Side-chain replacements in an antibody Fv against a DUF4936 family protein

The site on this DUF4936 family protein, from unclassified Roseateles, poses a mixed chemical problem. Small apolar side chains and exposed backbone along a helix and loop lie beside strands bearing aromatic and charged groups, and one antibody surface has to accommodate both. A structure prediction model supplies every structure and binding outcome here, so none is a measurement.

Target: MSQTTETVELYVYYKLDPAQAEEARRAFDLGFAAGVRLLQRQDSGADGSGSTLLTWMEIYRGPKEAVFALEAQVAQALAPFITAARHQECFRPLMPGMPSMPLTPVEPQDFTKP

Starting Fv: VH: QVQLVESGPGRVKPSQTLSLTCTVSGDSINNGAILWNWIRQPAGKELEWIGRINVYGRTSYNPSLKSRVTISVDRSKNEFSLTLNSVTAADTAVYFCGRMEQTEGISYWGQGTLVTVSS VL: AIQMTQSPSTLSASVGDRVTITCRASQDLMFDLAWYQQKPGKAPKLLIYDAYKLQSGVPTRFSGSGSGTEFTLTISSLQPDDFASYYCQQDFEGSTFGRGTKVEIK

Co-folded model of the target and the binder:
Amino acid sequence: MSQTTETVELYVYYKLDPAQAEEARRAFDLGFAAGVRLLQRQDSGADGSGSTLLTWMEIYRGPKEAVFALEAQVAQALAPFITAARHQECFRPLMPGMPSMPLTPVEPQDFTKP
Amino acid sequence: QVQLVESGPGRVKPSQTLSLTCTVSGDSINNGAILWNWIRQPAGKELEWIGRINVYGRTSYNPSLKSRVTISVDRSKNEFSLTLNSVTAADTAVYFCGRMEQTEGISYWGQGTLVTVSS
Amino acid sequence: AIQMTQSPSTLSASVGDRVTITCRASQDLMFDLAWYQQKPGKAPKLLIYDAYKLQSGVPTRFSGSGSGTEFTLTISSLQPDDFASYYCQQDFEGSTFGRGTKVEIK
Repeated sequence: MSQTTETVELYVYYKLDPAQAEEARRAFDLGFAAGVRLLQRQDSGADGSGSTLLTWMEIYRGPKEAVFALEAQVAQALAPFITAARHQECFRPLMPGMPSMPLTPVEPQDFTKP
Repeated sequence: QVQLVESGPGRVKPSQTLSLTCTVSGDSINNGAILWNWIRQPAGKELEWIGRINVYGRTSYNPSLKSRVTISVDRSKNEFSLTLNSVTAADTAVYFCGRMEQTEGISYWGQGTLVTVSS
Repeated sequence: AIQMTQSPSTLSASVGDRVTITCRASQDLMFDLAWYQQKPGKAPKLLIYDAYKLQSGVPTRFSGSGSGTEFTLTISSLQPDDFASYYCQQDFEGSTFGRGTKVEIK
């Protein structure tokens, strides 16, 4: 496989009604659980009106084009259950591919190396 | 190009039901990544979100209007509609429909239609 | 329901001024806030979404900032076309618009 593009991390979050969560989770698990992390915000917001909407976060890692293609498939699969905006934040790693120092007989433990 | 046009009666009597339709052209309403909104604005006042619907019929409504509002979609006509029951003079406003991609705000709006609630 | 407090309600300014409009939310919105411009008799126009992302076709003199409960729309150098009303919108839970800020010629 070609290894030709830098990876990104894409974070996608949205609100959903708890009543839809079980079916939304099932739809997600059918095709995406191995490739996308799905998280629920702990202490999802409540207000004085008694709202209990959940906040979910999806995390994608990989080449940019592949990540956005996969996100579109997830969005389509979850669309029947959600009427909230899907907010996206895309990040690049901050540790660019600097030339690595040669590792010599010493046992270096520098985890910041590219 | 995408166009949204509101249609319906310009005048509704108090206690009756207001019904509006938004006709979408230049785009298909059958896109699952789009949220279809209704917004209103009384003369000289702030915008008020009424609710939204997706192509699958899932709705979200403004809590202050939820007991009186229904939004529906007609996929075959490329339209979505608003019904507001038991209207009063406070419901007099310009009503807008809006198209929102899930990753953005409401980027396409109809031109608005004035609905007056009076005897 | 999330309450939005927009200030000021009216702002008088001259061409070339830096204009700042603020929205405050009753709870944490993360980045789920949009800004709209509206001229009399017209539909609103989206300027900013997700607090800071500029909508395509909007001049770069418009910028958005903030997160959580406090958000700001800035016009770096006011132009004649910018005299209008401005509204923020939260879309974090349901949706609520601010009461608007009318930017008038001084």

Numbering runs sequentially along each chain, not by an antibody scheme. Binder residues are marked VH or VL, and unmarked residues belong to the target. Each mutant is built on and compared with the incumbent, the best design so far.

The first mutant has tryptophan in place of VH Arg52, a CDR-H2 residue that only grazes Thr83. The verdict is probably a worse binder, and the starting design stays. The model finds no convincing placement for the complex, so there are no new contacts to read. A rigid indole may not fit where a flexible arginine does.

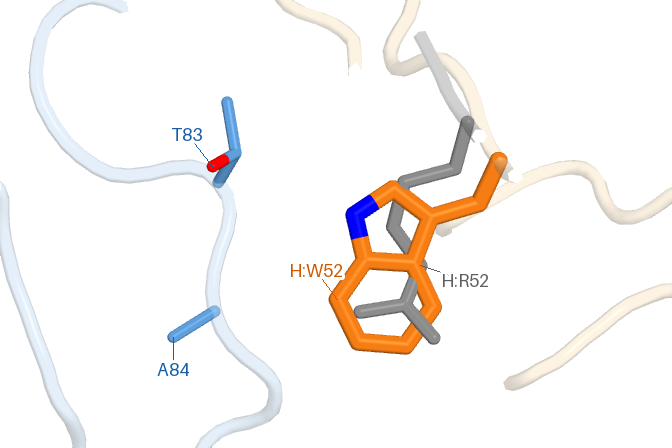
Tryptophan in place of VH Arg52 near Thr83 and Ala84, with the old side chain gray, the new one orange and target residues blue. Only one of the repeated predictions is pictured each time, with dashes for its possible hydrogen bonds; the text counts only contacts that most of the models share.

Next come tyrosine in place of VL Gln27, which has no lasting target contact, and asparagine in place of VL Tyr52, which hydrogen-bonds to Glu89. Following these replacements, predicted binding is reduced, and both are dropped. Again the binding geometry is uncertain. Losing the bond to Glu89 could matter, but so could the added ring in CDR-L1.

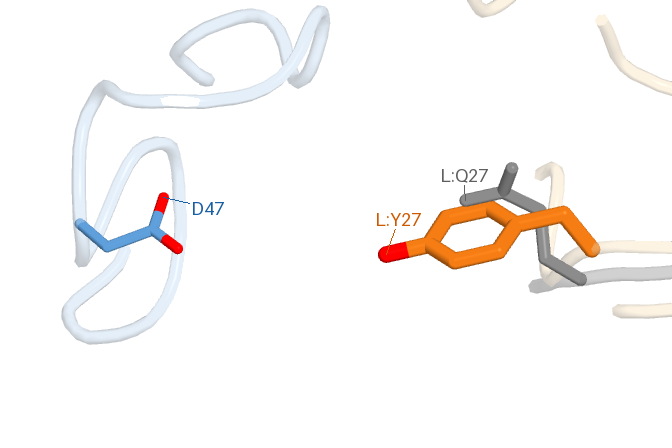
Tyrosine in place of VL Gln27, shown with Asp47.

Methionine goes in place of VL Phe31, which brushes Tyr13 and Glu89, and leucine in place of VL Phe92, which rests against Lys15. Relative to the incumbent, the mutant is predicted to be an equivalent binder, and it is not kept. The methionine still brushes Tyr13 and the leucine still meets Lys15, while VH Leu35 loses Ala84 and VH Asn54 loses its bond to the Ile82 backbone. Aliphatic groups seem able to supply the modest packing these rings provide.

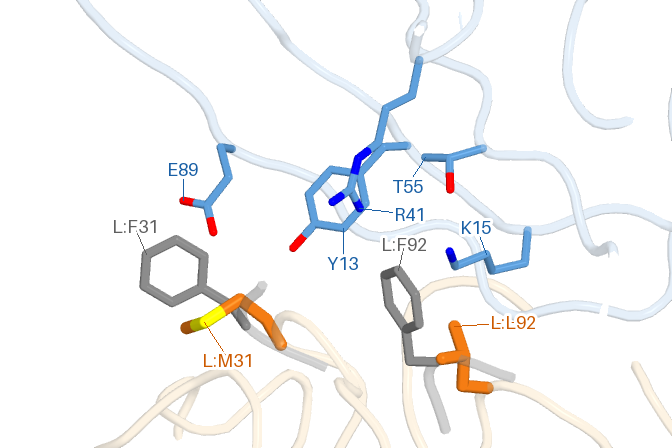
Leucine in place of VL Phe92 and methionine in place of VL Phe31, with Tyr13, Lys15, Arg41, Thr55 and Glu89.

In CDR-H3, valine goes in place of VH Gln102, which hydrogen-bonds to the Ala84 backbone, lies against Arg86 and pairs with that residue main chain to main chain. Per the model, this greatly enhances recognition of the target, and the mutant becomes the incumbent. Only the main-chain bond to Arg86 remains, so the contacts do not explain the gain. One possibility is that β-branched valine favors the extended conformation this pairing needs, and spares the cost of desolvating an amide.

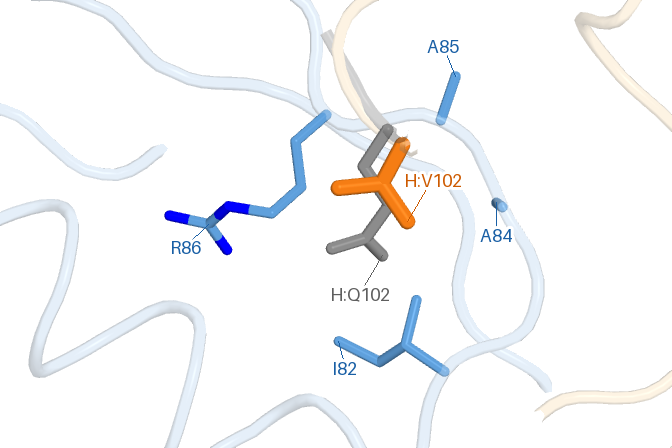
Valine in place of VH Gln102, with Ile82, Ala84, Ala85 and Arg86.

The following mutant has asparagine in place of VL Asp50, which touches and hydrogen-bonds to His87, and tyrosine in place of VL Phe92, the neighbor of Lys15. Versus the incumbent, it is probably a far weaker binder and is discarded. The asparagine bonds to His87 and Glu89, the tyrosine keeps Lys15 and bonds to Arg41, and VH Val102 and VH Thr103 gain packing on Arg86. These added contacts do not account for the loss. The missing carboxylate or a partly buried hydroxyl may be responsible.

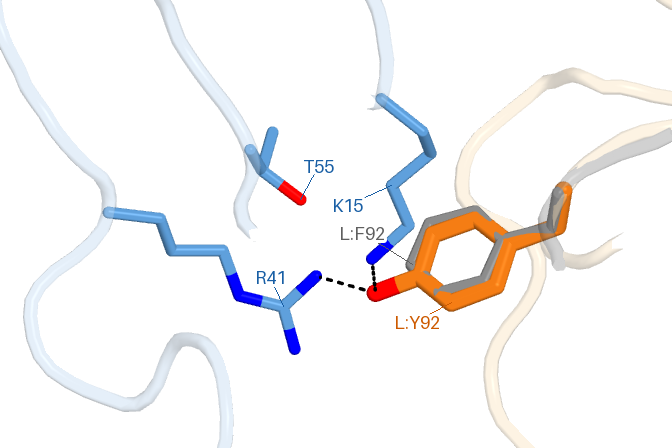
Tyrosine in place of VL Phe92, with Lys15, Arg41 and Thr55.

Leucine now goes in place of VH Ala33, which makes no consistent contact, together with tryptophan in place of VL Phe92, still against Lys15. In this mutant, predicted target binding is enhanced, and both replacements carry forward. The leucine reaches Ala75 and Gln76 on the helix, and the indole spreads over Tyr13, Lys15 and Thr55. VL Glu93 gains a salt bridge to Lys15 and loses packing on Ser51. Both larger side chains plausibly cover unused surface, though the credit cannot be divided.

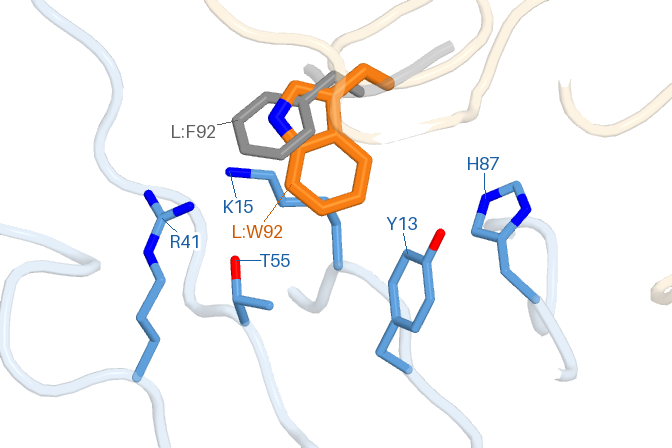
Tryptophan in place of VL Phe92, with Tyr13, Lys15, Arg41, Thr55 and His87.

Alanine goes in place of VL Asp32, a CDR-L1 residue that lies against His87 and hydrogen-bonds to it. The call is probably a better binder, and this becomes the incumbent. The alanine keeps the packing, the VL Asp91 backbone now bonds to His87, and VL Trp92 extends to Tyr14 and His87. Meanwhile VH Leu35 lets go of Ala84, and VH Arg52 of Thr83. Removing a carboxylate close to VL Asp50 may ease crowding and desolvation, letting CDR-L3 settle around the histidine.

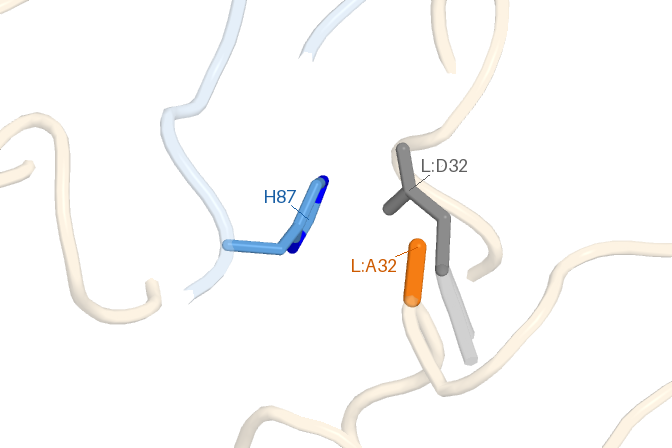
Alanine in place of VL Asp32, beside His87.

Tryptophan goes in place of VH Tyr56, which sits on Ala79 and Pro80. Following the replacement, modelled binding is essentially unaltered, and tyrosine stays. The indole covers the same residues. Nearby, VH Leu35 regains Ala84, VH Arg52 bonds to the Thr83 backbone and VH Arg58 meets Phe81. This patch at the helix end seems to offer a larger ring little extra.

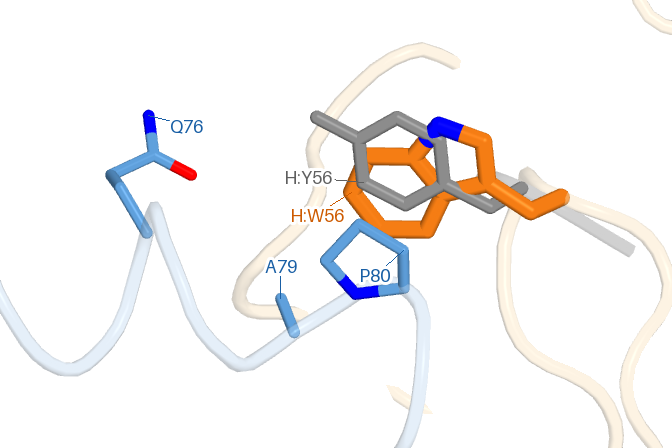
Tryptophan in place of VH Tyr56, with Gln76, Ala79 and Pro80.

Valine goes in place of VH Leu33, which contacts Ala75 and Gln76. Relative to the incumbent, this makes an equivalent binder in the prediction, and leucine is retained. Valine reaches the same helix residues, which suggests that the exact shape of the branched side chain matters little.

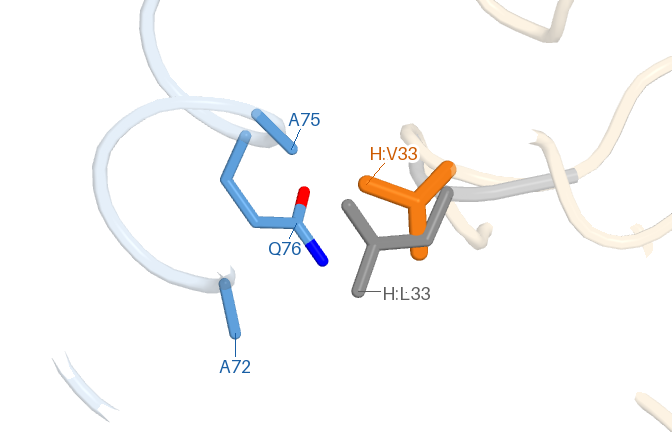
Valine in place of VH Leu33, with Ala72, Ala75 and Gln76.

Another mutant has alanine in place of VH Leu33, the partner of Ala75 and Gln76, and phenylalanine in place of VL Trp92, which spans Tyr13, Tyr14, Lys15, Thr55 and His87. Per the model, this return to the starting residues probably impairs recognition, and the incumbent stands. Alanine merely skims Gln76, and phenylalanine gives up Tyr14 and His87. New contacts from VH Arg58 to Phe81, VL Phe31 to Tyr13 and VL Glu93 to Lys15 apparently do not compensate. This supports the larger side chains as a pair without separating them.

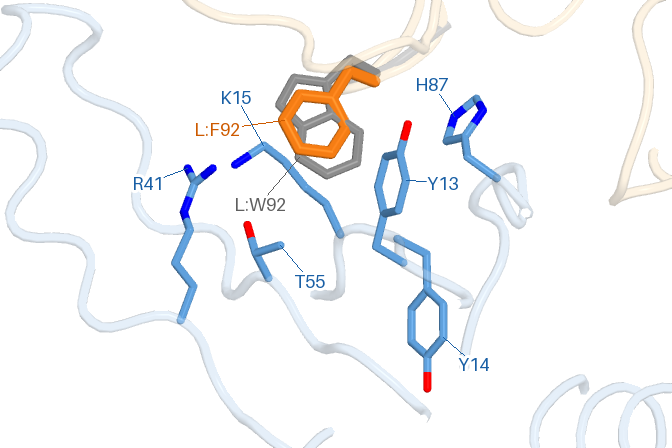
Phenylalanine in place of VL Trp92, with Tyr13, Tyr14, Lys15, Arg41, Thr55 and His87.

Methionine goes in place of VH Tyr56, the ring over Ala79 and Pro80. Versus the incumbent, the variant is probably an equally good binder, and it is not adopted. Methionine touches only Pro80. VH Asn54 and VH Arg52 gain bonds to the target backbone and VH Leu35 regains Ala84, while VH Arg58 leaves Thr83. Some apolar cover on the proline, aromatic or not, appears sufficient.

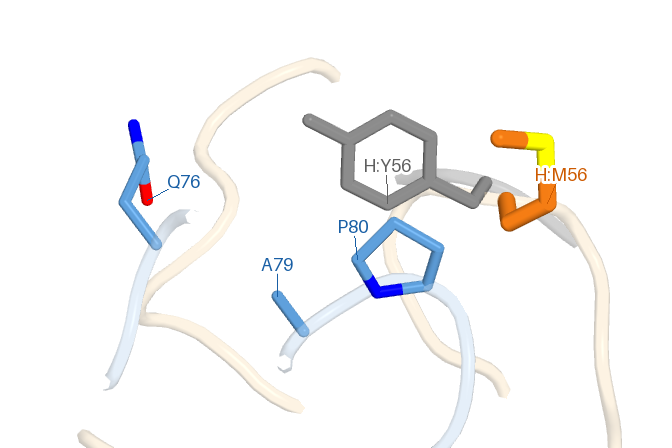
Methionine in place of VH Tyr56, with Gln76, Ala79 and Pro80.

Isoleucine goes in place of VL Glu93, which hydrogen-bonds to Ser51 and leans on Leu53. In this mutant, computed binding is preserved, and glutamate stays. Isoleucine lies against Lys15 and Leu53. VH Leu35, VH Arg52 and VH Asn54 gain contacts, while VH Val102 loses packing on Arg86 and VL Asp91 its bond to His87. Apolar contact may roughly offset the lost polar ones.

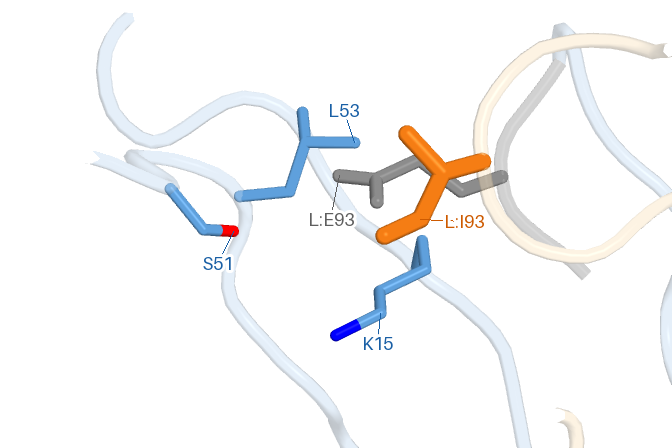
Isoleucine in place of VL Glu93, with Lys15, Ser51 and Leu53.

Serine goes in place of VH Asn54, which hydrogen-bonds to the Ala79 backbone. The change is rated probably neutral and is not carried forward. Serine has no persistent target contact, though VH Leu35 picks up Ala84 and VH Arg58 picks up Phe81. The asparagine's bond may be worth little more than one to water.

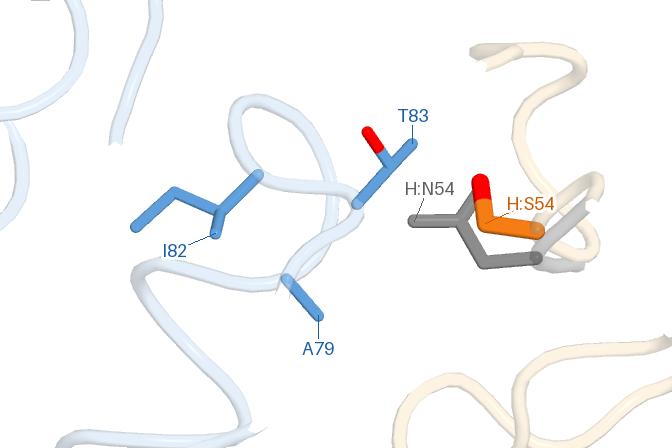
Serine in place of VH Asn54, with Ala79, Ile82 and Thr83.

Glutamine goes in place of VL Tyr52, which both contacts and hydrogen-bonds to Glu89. Following this replacement, predicted binding is about the same, and the incumbent holds. Glutamine does not stay in touch with the target, so the Glu89 interaction looks dispensable here. Its loss alone is therefore a doubtful explanation for the earlier result with asparagine, although that mutant had a different background.

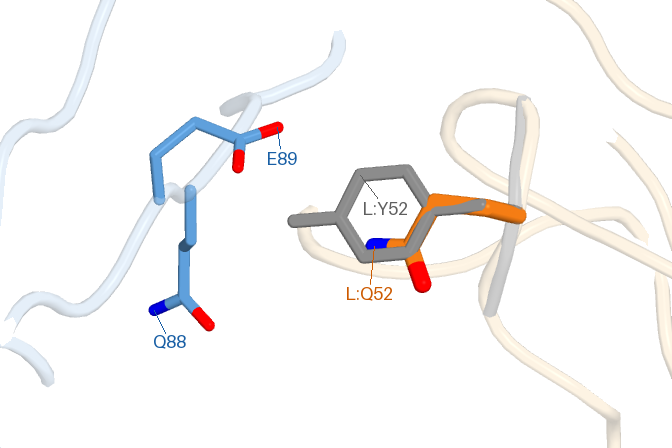
Glutamine in place of VL Tyr52, with Gln88 and Glu89.

Glycine goes in place of VL Asp50, which hydrogen-bonds to His87, and valine in place of VL Trp92, which covers Tyr13, Tyr14, Lys15, Thr55 and His87. Relative to the incumbent, this makes a poorer predicted binder, and neither is kept. Glycine loses touch with the target and valine retains only Lys15, although the VL Phe31 backbone gains a bond to Tyr13. Both replacements withdraw support from His87, and either could explain the decline.

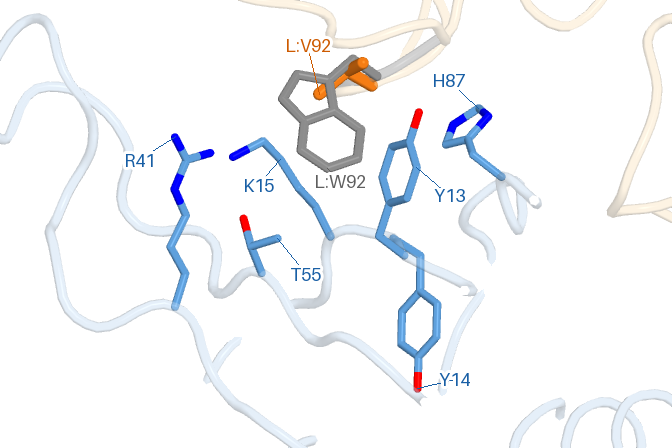
Valine in place of VL Trp92, with Tyr13, Tyr14, Lys15, Arg41, Thr55 and His87.

The best design overall therefore carries VH Leu33, VH Val102, VL Ala32 and VL Trp92. It is predicted to bind far better than the start, with a confidently modelled interface.

Final Fv: VH: QVQLVESGPGRVKPSQTLSLTCTVSGDSINNGLILWNWIRQPAGKELEWIGRINVYGRTSYNPSLKSRVTISVDRSKNEFSLTLNSVTAADTAVYFCGRMEVTEGISYWGQGTLVTVSS VL: AIQMTQSPSTLSASVGDRVTITCRASQDLMFALAWYQQKPGKAPKLLIYDAYKLQSGVPTRFSGSGSGTEFTLTISSLQPDDFASYYCQQDWEGSTFGRGTKVEIK

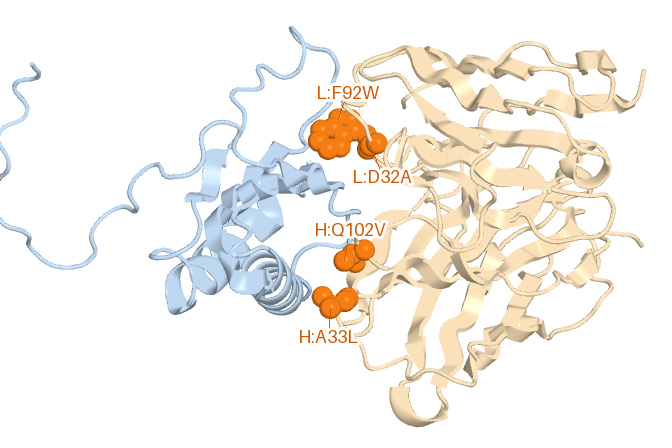
The whole final complex, with the target pale blue, the binder pale orange and the side chains that differ from the start as orange spheres.

For this target, the predictions favor an interface built around Arg86 and His87. VH position 102 pairs with the Arg86 backbone and does much better with valine than glutamine. His87 is best met by a small apolar residue at VL position 32, with VL Asp50 retained as a hydrogen-bond partner. Tryptophan at VL position 92, across Tyr13 to Lys15, is favored in combination with leucine or valine at VH position 33, against Ala75 and Gln76. VH positions 54 and 56 and VL position 93 tolerate the alternatives tried, and VL position 52 accepts glutamine.

The predictions argue against tryptophan at VH position 52, aspartate at VL position 32, and shrinking VH Leu33 and VL Trp92 back together. Replacing VL Asp50 and pairing VL Tyr27 with VL Asn52 also look risky, though those replacements are never tested singly. Extra hydrogen bonds are a poor guide at this site, since both single replacements that improve predicted binding give one up.